Researcher: A helical methionine sits beside a tyrosine at this site on a Streptococcus DUF5067 domain-containing protein. The target sequence is MLLLAKQNYLKRPRLIQTRPMYHFRIAFKPIKKNTYTFKSITKVKGNSDEDNILLVDISFTNNEETATTPYMGFAVDWDLQQTNDNKNESLSPVDLKEVHTDANQELVDNANKEVNPGETVDAIVGYRLANNTEDVGFILRSTISRDNHKGFAWSNQ

The starting minibinder is MSRSELYDELIDAFKEVISVKDEEEYVERAKEFLEVAKDYKEAGGELDLLRQMIRRLAKRSSFREVVKENPGDDPLIKELGGNDLELKPREE

Computed backbone of the complex, before any changes:
Amino acid sequence: MLLLAKQNYLKRPRLIQTRPMYHFRIAFKPIKKNTYTFKSITKVKGNSDEDNILLVDISFTNNEETATTPYMGFAVDWDLQQTNDNKNESLSPVDLKEVHTDANQELVDNANKEVNPGETVDAIVGYRLANNTEDVGFILRSTISRDNHKGFAWSNQ
Amino acid sequence: MSRSELYDELIDAFKEVISVKDEEEYVERAKEFLEVAKDYKEAGGELDLLRQMIRRLAKRSSFREVVKENPGDDPLIKELGGNDLELKPREE
Repeated sequence: MLLLAKQNYLKRPRLIQTRPMYHFRIAFKPIKKNTYTFKSITKVKGNSDEDNILLVDISFTNNEETATTPYMGFAVDWDLQQTNDNKNESLSPVDLKEVHTDANQELVDNANKEVNPGETVDAIVGYRLANNTEDVGFILRSTISRDNHKGFAWSNQ
Repeated sequence: MSRSELYDELIDAFKEVISVKDEEEYVERAKEFLEVAKDYKEAGGELDLLRQMIRRLAKRSSFREVVKENPGDDPLIKELGGNDLELKPREE
């Protein structure tokens, strides 16, 4: 019994070594990352005093082979995390057209406009904070493995 | 699953679909993506994110095969504004 279970496990290909078991159906396929220059990161109030929005002002270069938007490129390439109730929580992007802020509306609009390969545009993307006290980790998603995360922290003051 | 965990699964599923070149594999991966998208929406996920993901997938003609296999019984597609998704047949 134990030998049969371990025998099947140990004879599996190297995919067991490079991916968690719950992701074994998917082979990693590299996706070219886009280029981002962070110009400013600002916390503002959104639709209420309890709605804290992080405005991320970027310069975005599309390095993919197809057109994409800064909104989609950023969401795919970056994981914004905040500690909430002693757990790391991934923050979701917000539709800045539905959140009343003083952000430059041209840059908000640019986040939803397609950018051709090789082109660079300025844009603002938005994220709703889970709380108003914890720092926000900007974590670059790995194209090969979850273990190769790089990033920085933004201090929530 | 929490919304945060579903968001991570959604991103992973999306990245897999956009990397697929084989049309038959694409249909299977897109179906799997839509199941995650459905769960993400039910967990309170942002609809604009789902709209932009679907809009990008819909640029590929095989996506209509995915939608036709779930016509009218997929409330996610209807809620995302089907008109904005440009799901018309491809003509050459």

Modeller: Those are target Met72 and Tyr71, and the binder meets the site mainly through helices 1 and 3. All structures and outcomes here are computed, not measured.

Researcher: How does the binder fare with Lys15Glu, Asp48Thr, Gln52Glu and Arg56Ile?

Modeller: It ranks worse, so the start remains the working design. In helix 3, Glu52 loses glutamine's hydrogen bonds to target Thr69 and Asn112, and Ile56 loses the salt bridge to target Glu64. These losses may outweigh Thr48's new hydrogen bond to target Asp95.

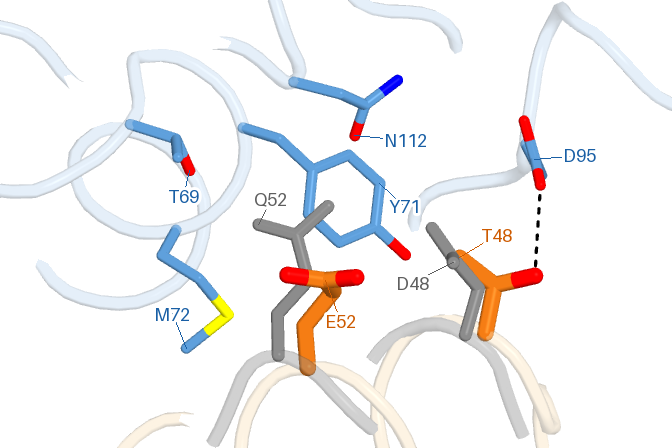
Gln52Glu and Asp48Thr by target Thr69, Asp95 and Asn112, with old side chains gray, new ones orange and target residues blue. Dashes in these pictures mark polar contacts in a single prediction; only those that persist from model to model count as bonds in the text.

Researcher: What about Tyr7Phe, Asp22Ser and Asp48Thr?

Modeller: Predicted binding is stronger, and this becomes the working design. Thr48 replaces a negative charge near target Asp95 with a hydrogen bond and touches target Tyr71, plausibly relieving repulsion. Phe7 in helix 1 keeps contact with target Pro93, while loop residue Ser22 has no steady partner. No substitution can take sole credit.

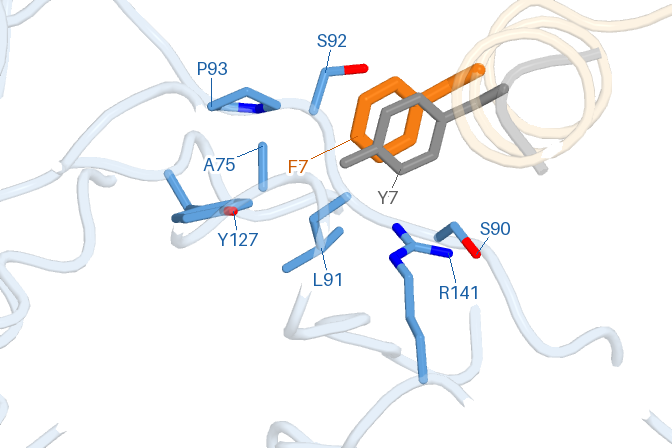
Tyr7Phe near target Ser90, Leu91 and Pro93.

Researcher: And Asp12Glu, Glu46Asp and Leu49Tyr?

Modeller: The mutant ranks far worse. It has no reliable placement, so its contacts are unknown. Binder Leu49 lies against target Tyr71 and Met72, where tyrosine may be too bulky.

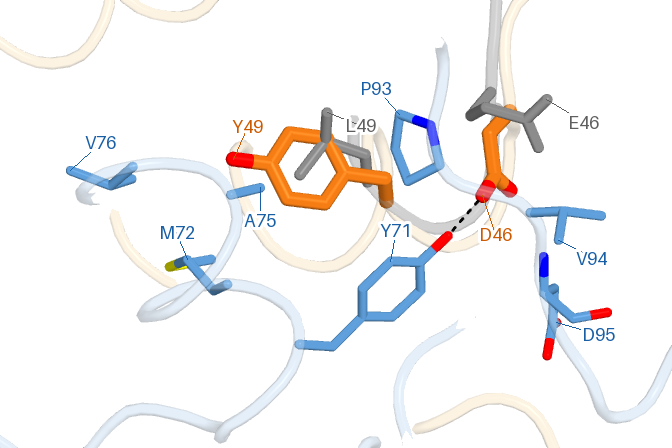
Leu49Tyr and Glu46Asp with target Tyr71, Met72 and Pro93.

Researcher: What do Glu9Gly, Lys21Glu and Leu50Ile do?

Modeller: Predicted binding is about the same, and they are not kept. Binder loop position 21 still touches target Phe28 and Lys29 after reversing charge, suggesting its charge matters little. The other positions make no lasting target contact.

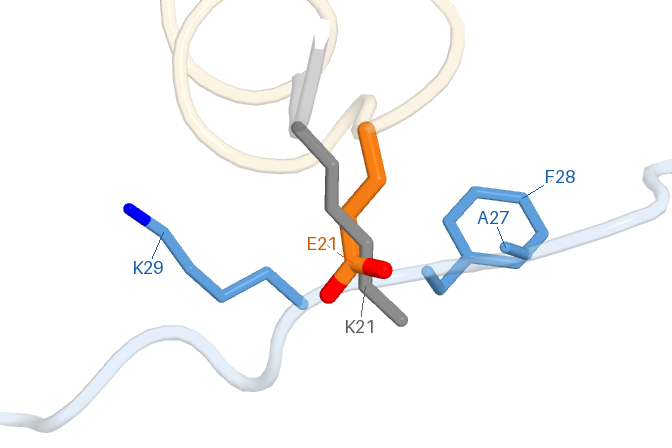
Lys21Glu beside target Ala27, Phe28 and Lys29.

Researcher: How about Met1Val, Ile11Trp, Glu16Ser and Gln52Gly?

Modeller: That set is computed to be highly unfavorable, with no dependable bound structure. Glycine removes the amide that bonds to target Thr69 and Asn112 and may loosen helix 3. Tryptophan may also crowd the space Ile11 fills against target Val76 and Arg141.

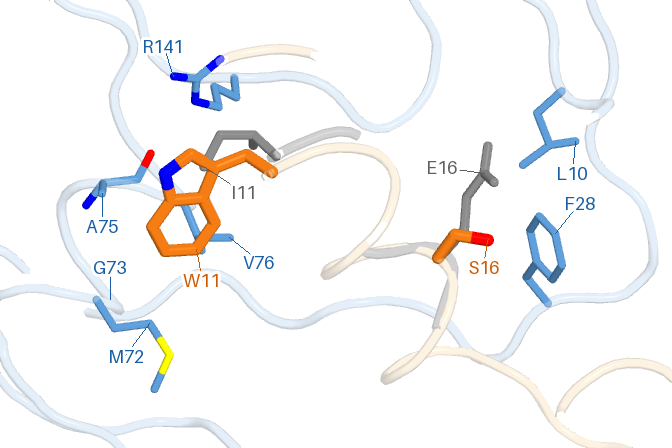
Ile11Trp and Glu16Ser laid onto the earlier pose, near target Phe28, Val76 and Arg141.

Researcher: And Phe7Met, Glu16Asp, Asp39Ile and Lys59Ala?

Modeller: The ranking hardly moves, so the working design stands. Binder position 7 trades target Pro93 for Ser90 and Ser92. Ala59 gives up a salt bridge to target Glu114, which appears dispensable in this combination.

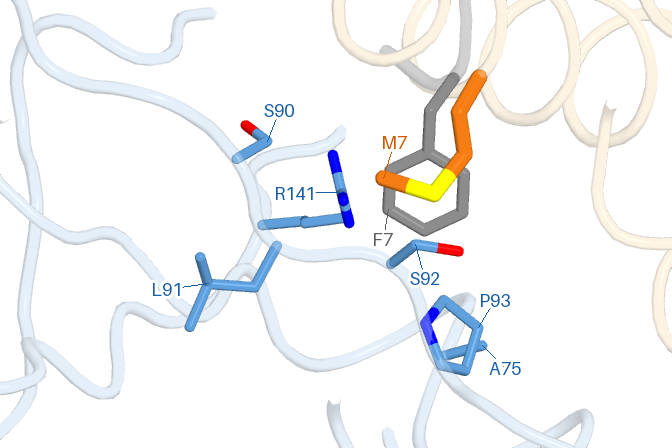
Phe7Met beside target Ser90, Ser92 and Pro93.

Researcher: What follows from Tyr40Leu, Gln52Ser and Arg55Ala?

Modeller: Predicted binding is far weaker, and the binder's placement is uncertain. Of the replaced residues, only Gln52 engages the target closely. Serine is probably too short to reproduce its hydrogen bonds and packing, though the other substitutions may contribute.

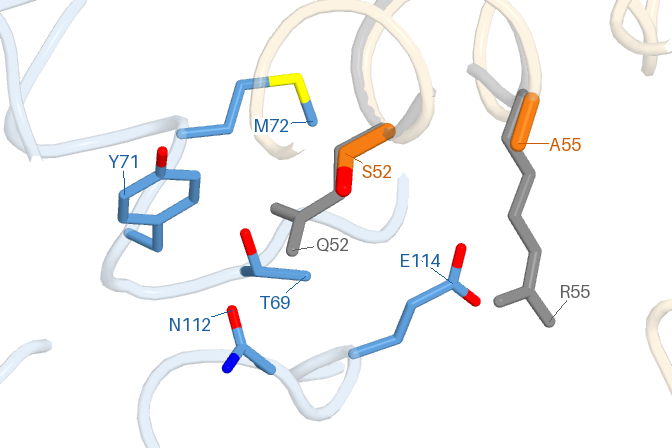
Gln52Ser and Arg55Ala overlaid on the earlier pose, with target Thr69, Asn112 and Glu114.

Researcher: What about Met1Ile, Lys15Phe, Ile18Leu and Glu32Lys?

Modeller: This mutant is predicted to bind worse. In helix 1, Lys15 spans target Ile31 and Val76, whereas Phe15 retains only Ile31. A rigid ring may fit this nonpolar patch poorly. Binder Leu49 also loses target Met72.

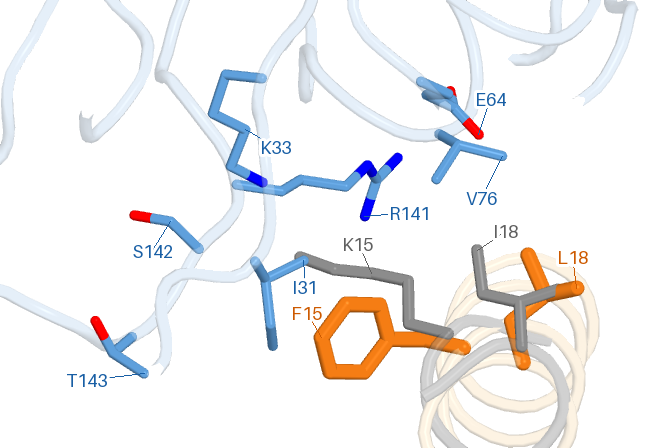
Lys15Phe and Ile18Leu near target Ile31, Glu64 and Val76.

Researcher: And Ile18Lys, Ser19Glu, Lys21Glu and Pro71Ile?

Modeller: They are computed to be roughly neutral and are left behind. Binder Lys18 gains a salt bridge to target Glu64, but position 19 loses its backbone hydrogen bond with target Lys29. Gain and loss may cancel.

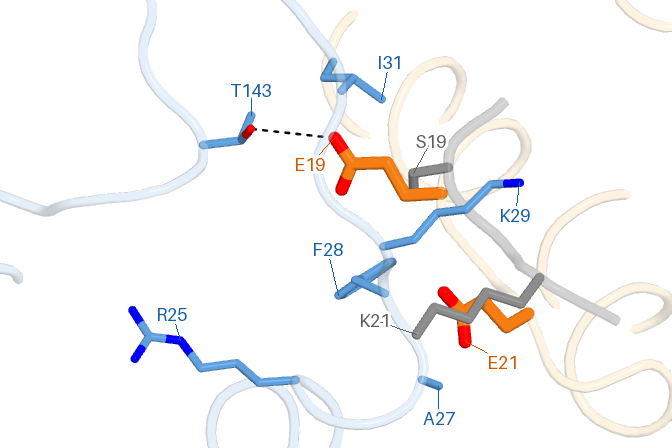
Ser19Glu and Lys21Glu by target Phe28, Lys29 and Ile31.

Researcher: How do Glu5Tyr, Glu9Asn, Ser19Ile and Thr48Lys fare?

Modeller: The mutant ranks worse, although Lys48 forms a salt bridge with target Asp95. The binder shifts, its Gln52 leaves target Tyr71, and Ile19 lacks the backbone bond to target Lys29. Pairing charges apparently does not compensate.

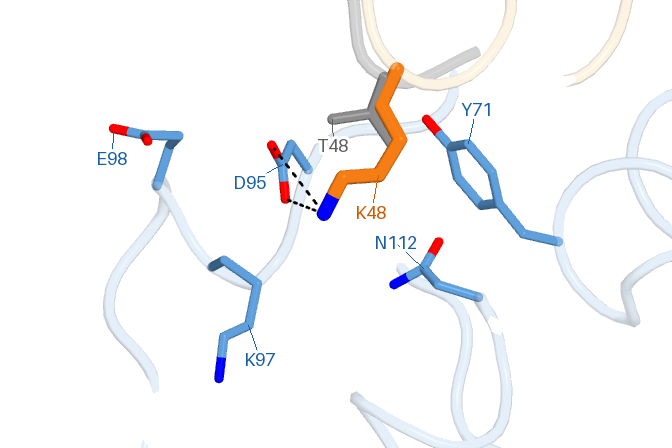
Thr48Lys with target Tyr71, Asp95 and Asn112.

Researcher: What of Leu6Met, Lys15Tyr, Leu49Tyr and Met53Val?

Modeller: This combination is predicted to bind far worse. Tyr15 leaves target Ile31 and Val76 for Lys29, Tyr49 loses target Tyr71, and the shorter Val53 only grazes target Met72. Disrupted nonpolar packing along both helices is a likely cause.

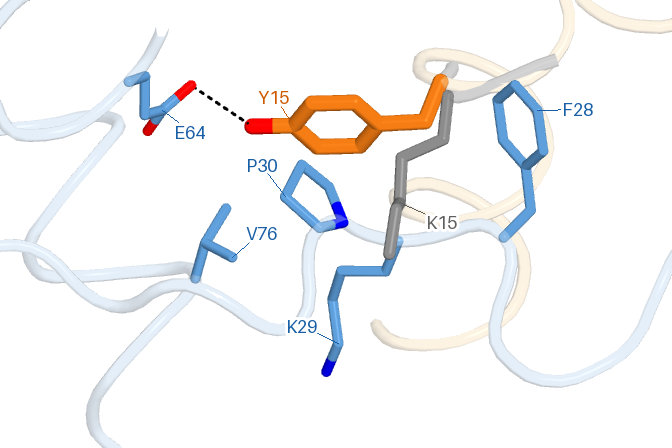
Lys15Tyr near target Lys29 and Val76, with the old binder laid onto the new pose.

Researcher: And Phe7Trp, Ile11Tyr, Glu32Arg and Tyr40Phe?

Modeller: The mutant ranks far worse. Tyr11 gains a hydrogen bond to the backbone of target Ala75, but binder Ser4 and Asp8 lose theirs to target Ser90. The larger side chains at 7 and 11 may push helix 1 out of place.

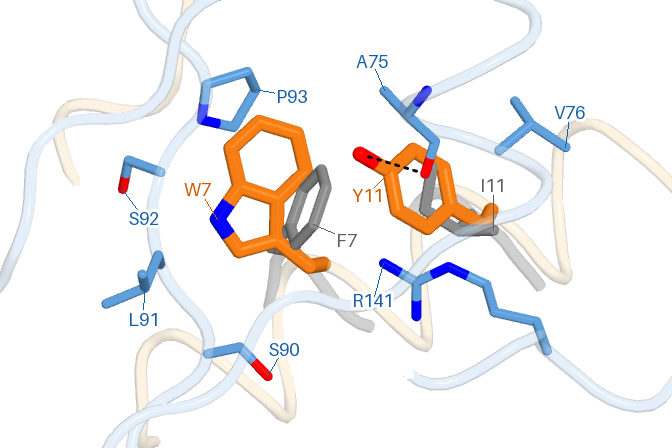
Phe7Trp and Ile11Tyr among target Ala75, Ser90, Pro93 and Arg141.

Researcher: What happens with Asp8Gln, Ile18Trp and Leu49Ile?

Modeller: Predicted binding is weaker. Gln8 removes a like-charge pairing with target Asp79 and hydrogen-bonds to target Asp79, Ser90 and Arg141, but gives up the Arg141 salt bridge. Trp18 merely brushes the target, and Ile49 keeps leucine's partners. The cost may lie in the shifted pose, where binder Lys15 and Ser19 lose target Ile31.

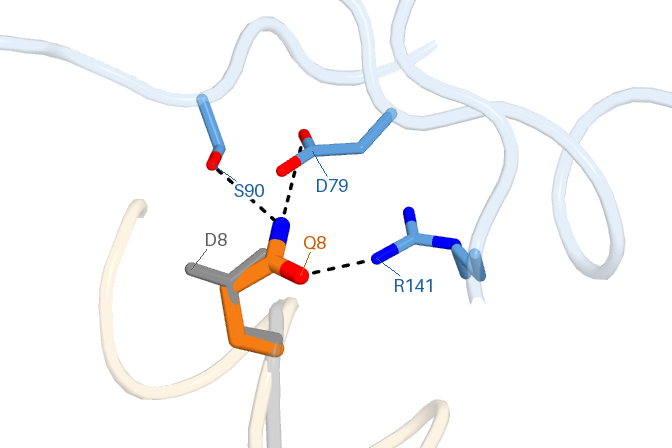
Asp8Gln beside target Asp79, Ser90 and Arg141.

Researcher: How about Lys15Ile, Ile18Lys, Arg56Tyr and Leu87Glu?

Modeller: The mutant ranks better and becomes the working design. Ile15 covers target Ile31 and Val76 without placing a positive charge near target Lys33. Tyr56 hydrogen-bonds to target Glu64 and rests against target Thr66, Thr68 and Met72, while Lys18 supplies the Glu64 salt bridge that Arg56 provided. Lys18 also appears in a neutral mutant, so any benefit may depend on these companions. Glu87 has no steady target contact.

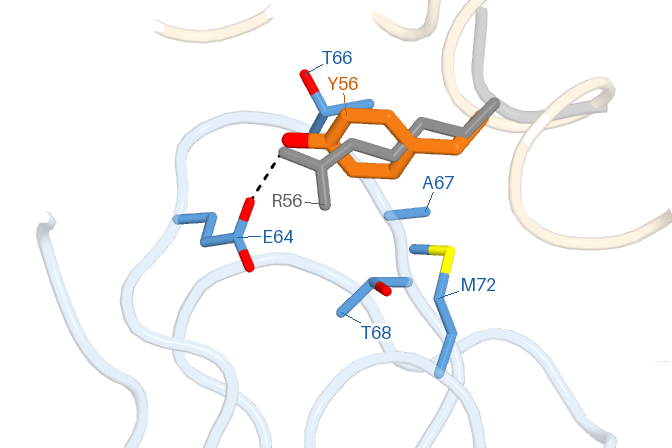
Arg56Tyr with target Glu64, Thr66, Thr68 and Met72.

Researcher: And Phe14Tyr, Glu16Asp and Glu46Lys?

Modeller: They are computed to be unfavorable. The shorter Asp16 loses target Ile26 and a salt bridge to target Lys29. In the loop, Lys46 drops a hydrogen bond to target Tyr71 and approaches positively charged target Arg128. Either could matter. Tyr14 keeps target Met72 and Val76, though binder Leu49 loses Met72.

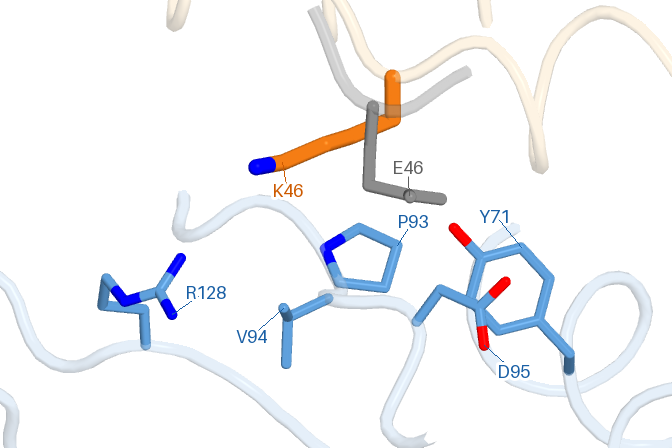
Glu46Lys near target Tyr71, Asp95 and Arg128.

Researcher: What about Glu9Lys, Glu25Gln, Asp39Thr and Glu46Ile?

Modeller: Predicted binding is essentially unchanged, and none is carried forward. Ile46 exchanges the bond to target Tyr71 for contact with target Ser92 and Pro93, and removes a negative charge near target Asp95 and Glu98, perhaps an even trade. The other positions have no stable target partners.

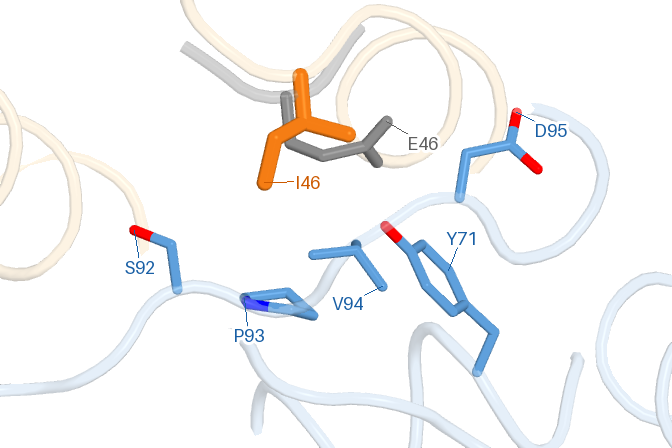
Glu46Ile beside target Tyr71, Ser92 and Pro93.

Researcher: Which design ranks best overall?

Modeller: The one carrying Tyr7Phe, Lys15Ile, Ile18Lys, Asp22Ser, Asp48Thr, Arg56Tyr and Leu87Glu. It ranks far better than the start, with a confidently predicted interface. Its sequence is MSRSELFDELIDAFIEVKSVKSEEEYVERAKEFLEVAKDYKEAGGELTLLRQMIRYLAKRSSFREVVKENPGDDPLIKELGGNDLEEKPREE

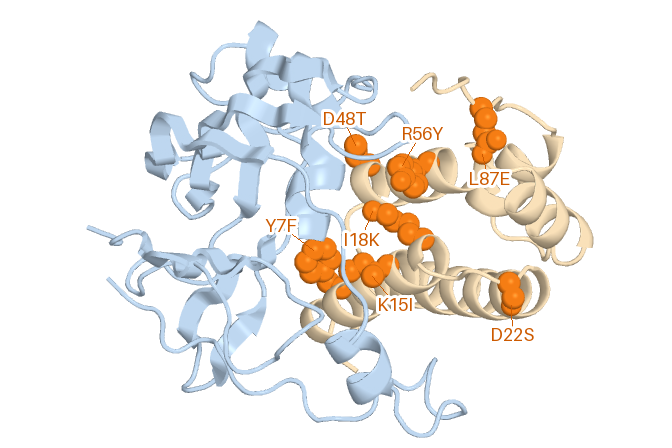
The whole final complex, with the target pale blue, the binder pale orange and side chains that differ from the start as orange spheres.

Researcher: What does this target want from a binder?

Modeller: The substitutions come in groups, so individual preferences are inferred. The predictions favor a nonpolar center, with binder Ile11, Phe14, Ile15, Leu49 and Met53 covering target Ile31, Tyr71, Met72 and Val76. Around it, they favor polar groups with suitable reach: Gln52 for target Thr69 and Asn112, uncharged Thr48 for target Asp95, Lys18 with Tyr56 for target Glu64, and Ser4 with Asp8 for target Ser90.

They disfavor mutants that replace binder Gln52, put aromatic rings at 11, 15 or 49, or place lysine at 46 or 48. A new hydrogen bond or salt bridge seems to help only when the surrounding fit survives.